The target was a dinitrogenase iron-molybdenum cofactor biosynthesis protein from Desulfolutivibrio.

Target sequence: MNEKTPVAPRPCLVCLACYEDRLASLLETAASLRLYRVADGRAIFAGECLMPGEGLPGLPGALRRAGVNRLVCGGATCRCVEMFLAAGIRMDPWIAGQVDEVLEAVVHDRVAALRAPGICPRRAAGGRGGRGRQ

Starting nanobody, numbered sequentially along its chain: DVQLVESGGGLVQAGGSLRLSCAASGFTFSSAVMYWGRQAPGKGREWVSDIKPGDGSTYYASSVKGRFTISRDNAKNTLYLQMNNLKPEDTALYYCVKRETGRYSSLEFVWGQGTQVTVSS

Folding the sequences together gives this model.
Amino acid sequence: MNEKTPVAPRPCLVCLACYEDRLASLLETAASLRLYRVADGRAIFAGECLMPGEGLPGLPGALRRAGVNRLVCGGATCRCVEMFLAAGIRMDPWIAGQVDEVLEAVVHDRVAALRAPGICPRRAAGGRGGRGRQ
Amino acid sequence: DVQLVESGGGLVQAGGSLRLSCAASGFTFSSAVMYWGRQAPGKGREWVSDIKPGDGSTYYASSVKGRFTISRDNAKNTLYLQMNNLKPEDTALYYCVKRETGRYSSLEFVWGQGTQVTVSS
């Protein structure tokens, strides 16, 4: 919208897919979906969200209903990532770390530094097929 | 009460150096993650550098890496930022910042009042 200077990030509700005090290795294995309100350089715990009974296919809807703007998680397939993007949720998959480390990275806009190997491959080339989709 | 008082700012020519200091009180300084942040005219706040307690590991924004050095003196409860090879784009209000951690690893930050650094060409 109309932002003055400084150019601060908009307030958003970020979901971390956790197992105990760290991000779960795989999104589908998360034991806790922790919500944090990120604004003004802070990340304040705002509650938990349960995995829907139908699992990952129901999760984008559940996060949307909770007002979640962004999901930070461990491993996820390219198809899963596309599913969340289609629902209007920014997704940072293949992230590893302790919750406090991840939240600090979110606040400082350096989540990419916590990225683990295993990014889904893709090629965006006009007329040239790459490795294809998953 | 947490107090963070920055000093050492001023006017310097490009290529010059300055050392900023932050006097801290009201908390156990040696156990805190400390930061330098800055805000250039007409821009948002930007993280410059941080230093962890314990092993003292550090992080630098790419724009200042190799030119700025963060350090701490736990005996004096003082955080430092040595700024070398200053450029006009480093002109900003520089803030000392303390991380606070709450329930479920919630993150909050206490910002000082800032010290002005102006780099002329």

Every structure here was modelled, and every effect on binding was predicted rather than measured.

The first mutant carried Y59Q in the nanobody's CDR2, where Tyr59 had rested against the target's Arg110. Computed binding went down, and the starting sequence remained the working design. The mutant could not be placed reliably on the target. An aromatic ring offers arginine a broad, flat face, which glutamine probably could not replace.

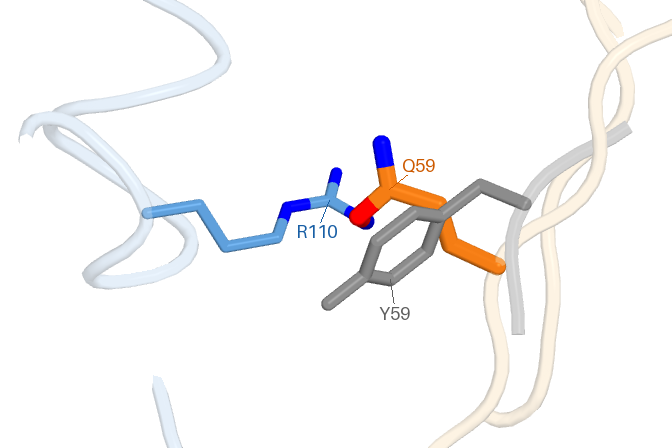
Y59Q beside the target's Arg110, with the old side chain in gray, the new one in orange and the target in blue. Here and below, any dashes link polar atoms that lie close in one sampled model; some don't hold up in repeat predictions, and the text doesn't count them.

Next came R99G and S106G, both in CDR3. Arg99 had formed a salt bridge with the target's Glu104, while Ser106 had touched Ile44 and hydrogen-bonded to the backbone of Phe45 on a target strand. The pair was predicted to be harmful. No dependable complex emerged. Glycine could supply neither side chain's interactions and may have loosened the loop, though the two effects could not be separated.

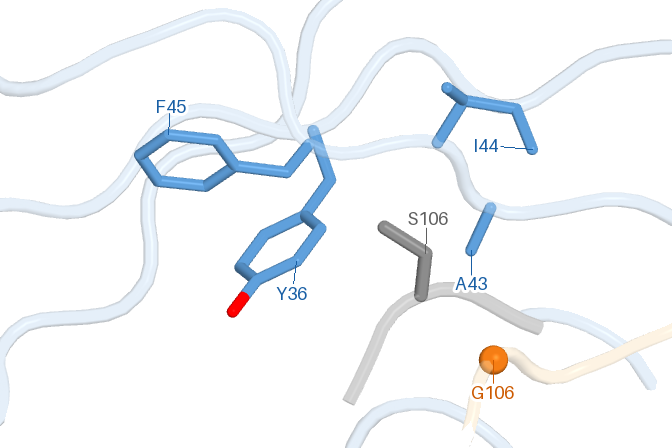
S106G laid onto the working design's pose, near target residues Tyr36, Ala43, Ile44 and Phe45.

Y59W and S106W put tryptophan in place of the tyrosine beside the target's Arg110 and the serine beside its Ile44 and Phe45. This mutant was expected to be a weaker binder. Its position on the target was uncertain. Crowding where the small serine had been was plausible, but either mutation could have been responsible.

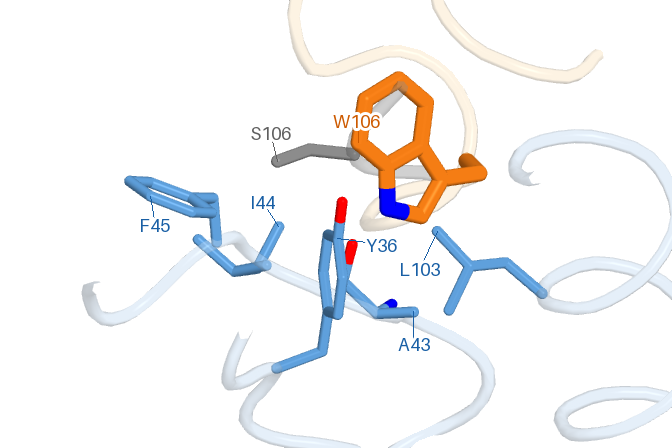
S106W overlaid on the working design's pose, among the target's Tyr36, Ile44, Phe45 and Leu103.

L107I and F109R were made together in CDR3. Leu107 had paired its backbone with that of the target's Ala43 and leaned on Leu103 and Glu104 in a target helix. Phe109 had lain against the target's Gly41, Val107 and His108. Computed binding went up, and this became the working design.

In a shifted pose, Ile107 kept the backbone pairing. Arg109 hydrogen-bonded to the target's Gly41 backbone and His108, and formed a salt bridge with Glu104. The binder's Arg99 gained a salt bridge to the target's Asp100, while the binder's Glu108 lost touch with the target's Arg42. The new polar contacts offered a likely explanation, although this mutant isolated neither mutation.

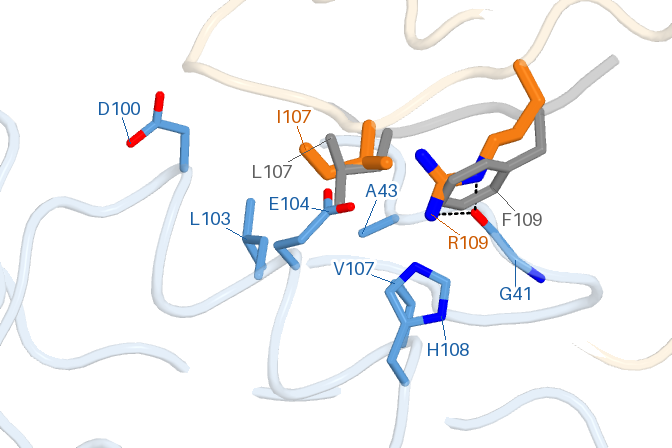
L107I and F109R with the target's Gly41, Ala43, Leu103, Glu104 and His108.

R99H then replaced the arginine that paired with both Asp100 and Glu104 on the target helix. It was predicted to be very harmful. The modelled complex was too uncertain to interpret, but histidine, being shorter and mostly uncharged, was presumably a poor partner for those acids.

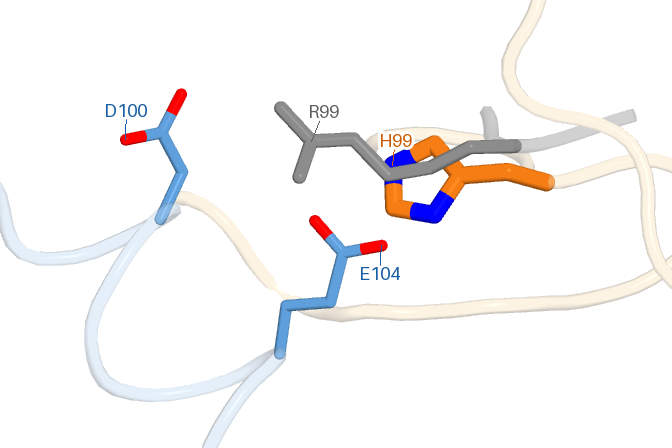
R99H next to the target's Asp100 and Glu104.

Another CDR3 mutant combined Y104R, S105G and I107L. Tyr104 had touched the target's Phe45 and made a backbone hydrogen bond with Tyr36. Ser105 had sat against the target's Val99 and Asp100, and Ile107 against its Ala43 and Leu103. The mutant was expected to be a stronger binder, and all three mutations were carried forward.

Arg104 kept the tyrosine's contacts and added a salt bridge to the target's Glu48 and a backbone hydrogen bond with its Arg34, despite the like charge there. Gly105 only grazed the target, and Leu107 met the target's Ala43 and Val107. Elsewhere, the binder's Arg103 reached Phe45 and its Arg99 hydrogen-bonded to the Asp100 backbone, while its Arg109 lost the salt bridge to Glu104. The new charge pair and a more pliable loop may both have contributed.

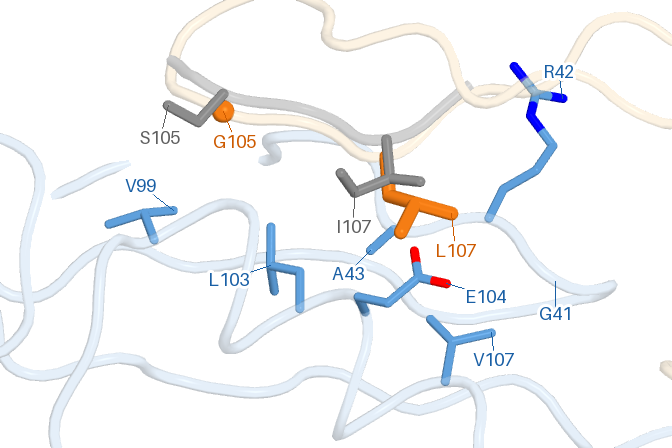
I107L and S105G among the target's Ala43, Val99, Leu103 and Val107.

V33A, Y59D and G105L changed one residue in each CDR. Val33 had brushed the target's Glu104, Tyr59 had lain against its Arg110, and Gly105 had skimmed its Tyr36, Val99, Asp100 and Leu103. Computed binding went down sharply. With no trustworthy pose, the cause stayed open: leucine may have lacked room, and losing the tyrosine ring may have added to the cost.

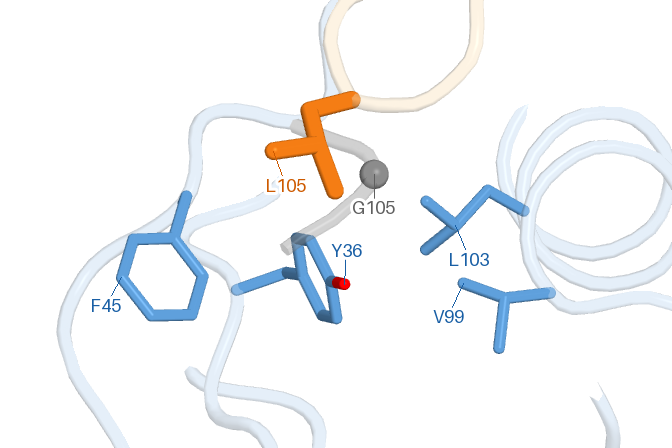
G105L surrounded by the target's Tyr36, Phe45, Val99 and Leu103.

Y59Q was then made in the current working design, where Tyr59 still contacted the target's Arg110. The result was expected to be a much weaker binder. Gln59 scarcely reached Arg110, which now met the binder's framework residue Trp47, and the binder's Arg99 lost its hydrogen bond to the target's Asp100 backbone. With glutamine faring poorly in both backgrounds, the ring against Arg110 seemed to matter.

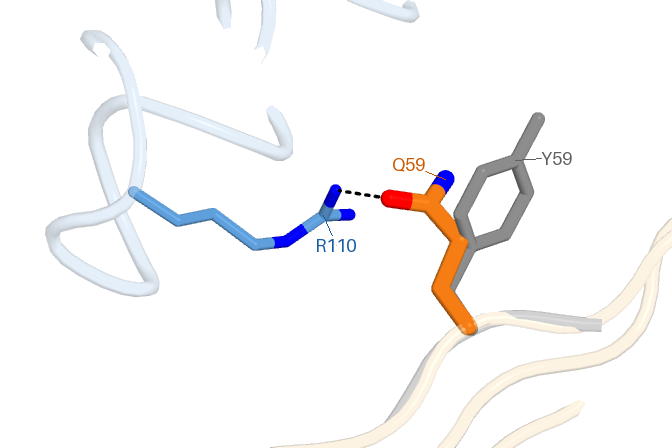
Y59Q near the target's Arg110, with the earlier binder laid onto the new pose.

R109Q altered the CDR3 arginine that hydrogen-bonded to the target's Gly41 backbone and His108. The mutation was predicted to be harmful. Gln109 held on to Gly41 but lost the bond to His108, and the binder's Arg99 traded its Asp100 contacts for a hydrogen bond to the Gly41 backbone. Glutamine was perhaps too short to link the target's loop and helix as arginine had.

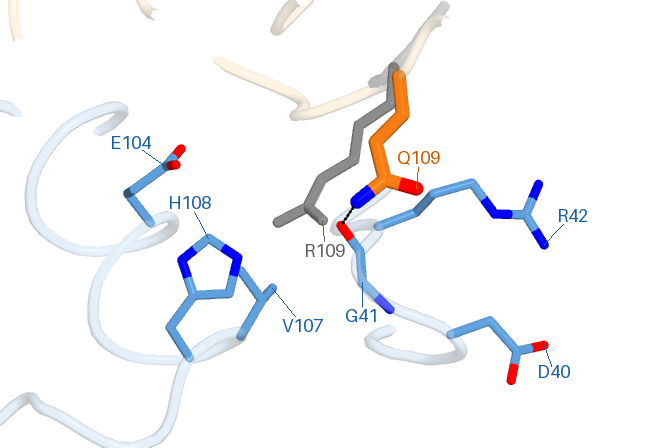
R109Q with the target's Gly41, Arg42, Glu104 and His108.

In CDR2, D50Y replaced an aspartate that formed a salt bridge with the target's Arg110 but also sat near the like-charged Glu104. Computed binding went down. Tyr50 settled against the target's Glu104 and His108, and the binder's Arg109 regained its salt bridge to Glu104. Apparently these gains did not repay the lost pairing with Arg110.

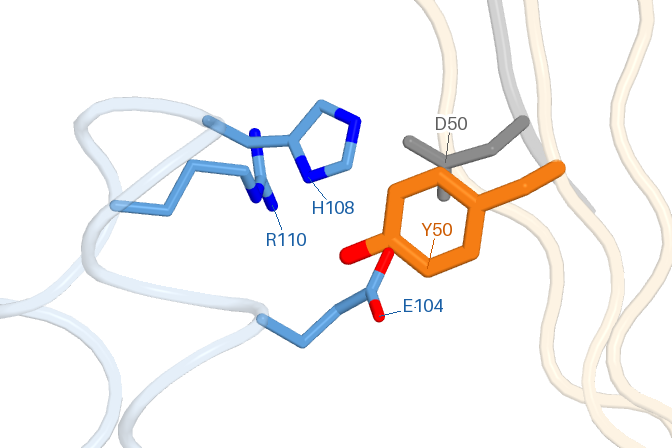
D50Y beside the target's Glu104, His108 and Arg110.

R109F put the original phenylalanine in place of the arginine linking the target's Gly41 and His108. This was predicted to be very harmful. Phe109 touched the target's Gly41 and Arg42 without making the arginine's hydrogen bonds. The binder's Tyr35 also lost its packing against Glu104, and its Arg99 lost contacts with Asp100. Alongside the glutamine result, this suggested that position 109 needed a long hydrogen-bond donor, and that F109R had contributed to the earlier gain.

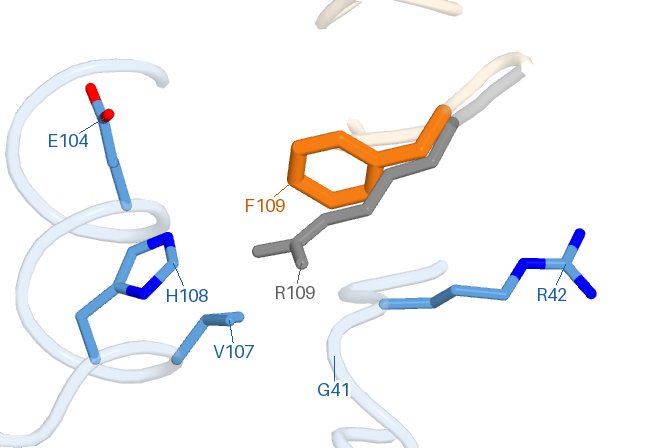
R109F among the target's Gly41, Arg42, Val107 and His108.

With R99W, tryptophan replaced the arginine that engaged the target's Asp100 backbone and Glu104 side chain. Computed binding fell steeply. The nanobody adopted a different pose, with Trp99 against the target's Glu28 and Thr77. As with glycine and histidine, the likely problem was the loss of a positive charge facing the acidic helix.

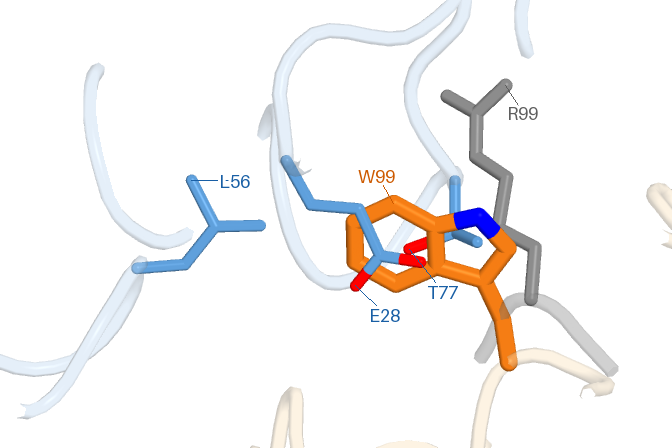
R99W with the target's Glu28, Leu56 and Thr77, the earlier binder laid onto the new pose.

D50F and L107K were tried as a pair. Asp50 had been the partner of the target's Arg110, and Leu107 had nestled against its Ala43 and Val107. A far weaker binder was expected from this combination. No convincing arrangement was found for it. Removing a salt bridge and pushing a charge into a nonpolar spot could each have hurt.

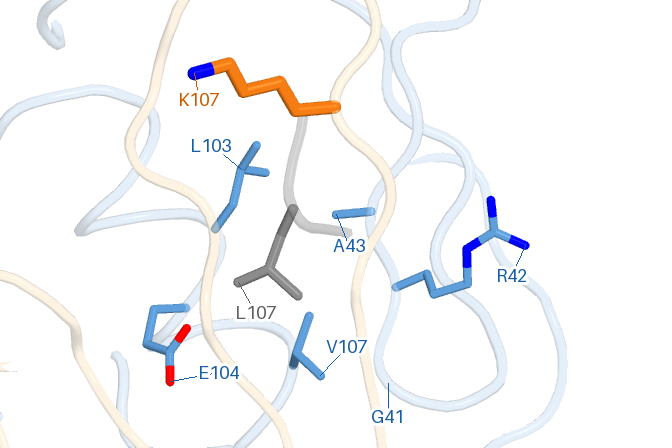
L107K laid onto the working design's pose, near the target's Ala43, Leu103, Glu104 and Val107.

The next mutant joined D50Y, S106Q and L107I. Asp50 had paired with the target's Arg110, Ser106 had contacted its Ile44 and Phe45, and Leu107 its Ala43 and Val107. Computed binding went down a long way.

Tyr50 touched the target's Glu104 and His108 and hydrogen-bonded to Arg110, while Gln106 and Ile107 preserved the hydrogen bonds to the target strand. The binder's Arg99 and Arg103 no longer rested on Asp100 and Phe45, respectively. The missing salt bridge probably mattered, as with D50Y alone, but the contacts did not fully explain so large a drop.

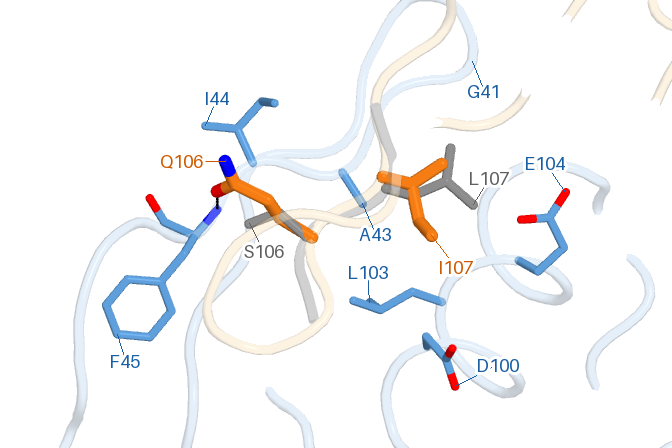
L107I and S106Q with the target's Ala43, Ile44, Phe45, Asp100 and Leu103.

R104F, G105E and L107R all fell within CDR3. Arg104 had paired with the target's Glu48 and touched Phe45, Gly105 had lain lightly by its Val99 and Asp100, and Leu107 had met its Ala43 and Val107. Together they were predicted to be severely harmful. The mutant had no reliable placement. It gave up a salt bridge and brought charged side chains to partly nonpolar surroundings, and either change could have been costly.

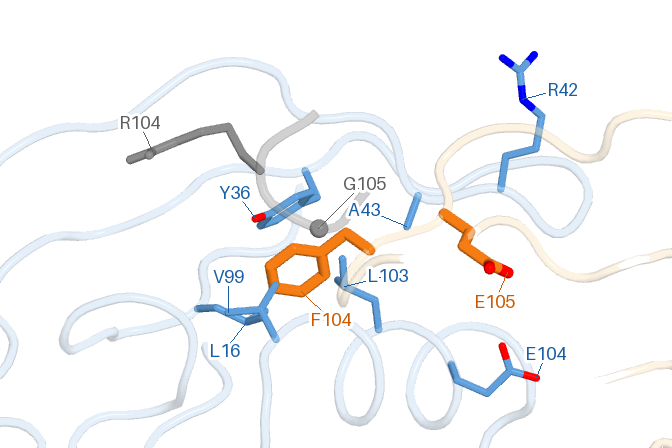
R104F and G105E overlaid on the working design's pose, with the target's Tyr36, Val99 and Leu103.

T101S removed a methyl group from a CDR3 threonine that made only glancing contact with the target's Asp100. It was predicted to be harmless, leaving computed binding about level, and was not carried forward. Ser101 had no lasting target contact, and the binder's Arg99 lost its hydrogen bond to the Asp100 backbone. Neither interaction therefore seemed essential.

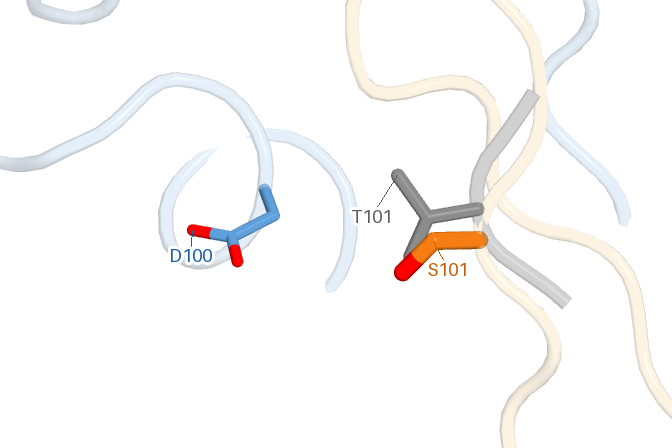
T101S near the target's Asp100.

S57R changed a CDR2 serine that had no consistent contact with the target. The mutation was predicted to be helpful and joined the working design. Arg57 made no consistent contact either, so the interface contacts did not explain the gain.

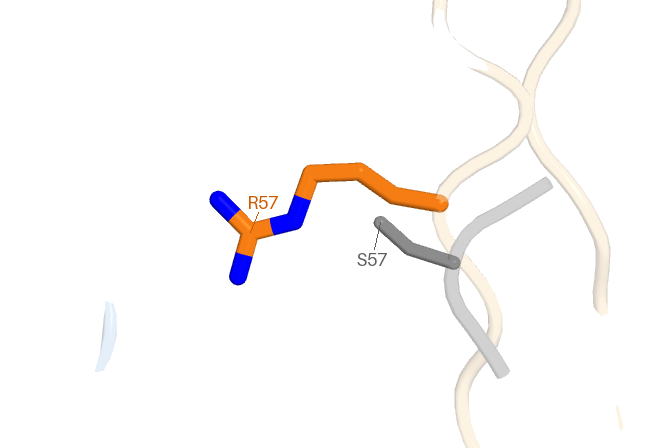
S57R, with no target residue close enough to be drawn.

L107Y enlarged the CDR3 leucine that, in this working design, paired its backbone with the target's Ala43 and touched Ala43, Glu104 and Val107. Computed binding went down. Tyr107 kept those contacts, reached the target's Leu103 and hydrogen-bonded to its His108. However, the binder's Arg109 lost its own bond to His108, and its Tyr35 no longer pressed against Glu104. The larger ring seemed to gain contacts at its neighbours' expense.

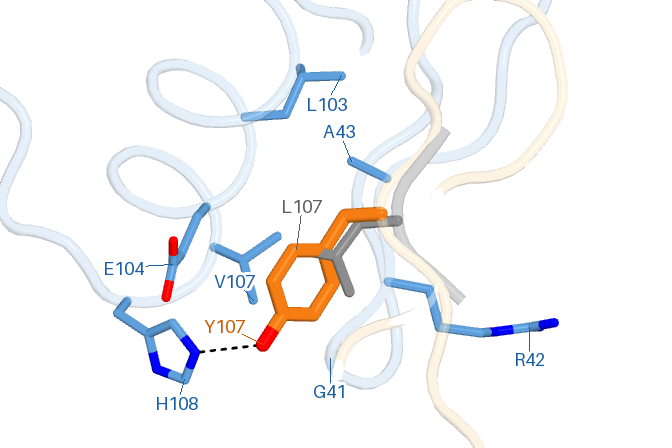
L107Y among the target's Ala43, Leu103, Glu104, Val107 and His108.

The best design of the series was thus the one carrying S57R, Y104R, S105G and F109R, with leucine back at position 107. It was expected to be a much stronger binder than the starting nanobody, and its interface was modelled with moderate confidence.

Final sequence: DVQLVESGGGLVQAGGSLRLSCAASGFTFSSAVMYWGRQAPGKGREWVSDIKPGDGRTYYASSVKGRFTISRDNAKNTLYLQMNNLKPEDTALYYCVKRETGRRGSLERVWGQGTQVTVSS

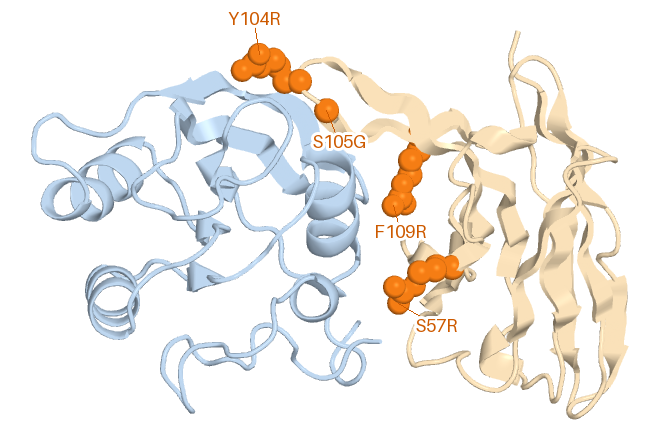
The whole final complex, with the target in pale blue, the binder in pale orange and the side chains that differ from the start as orange spheres.

Overall, the predictions favored a CDR3 that ran along the target strand from Ala43 to Phe45, with arginines on either side. The binder's Arg99 paired with the target's Glu104, and its Arg109 linked the target's Gly41 and His108; single mutations supported both. Arg104, facing the target's Glu48, and Gly105 were favored only as part of a combination. Ser106 hydrogen-bonded to the strand, though it was never varied alone, and position 107 appeared to suit a medium-sized aliphatic side chain. In CDR2, the predictions favored an acid at 50 and tyrosine at 59 around the target's Arg110, as well as arginine at 57 for reasons that remained unclear. The binder's Tyr35 and Trp47 lay against the target helix but went untested.

The predictions argued against removing the charge at binder position 99, putting glutamine or phenylalanine at 109, giving up the ring at 59, or placing an aromatic residue at 50 or 107. Less directly, they also disfavored bulk at 105 and 106 and charge at 105 and 107. Extra contacts tended not to help when they displaced an existing salt bridge or hydrogen bond.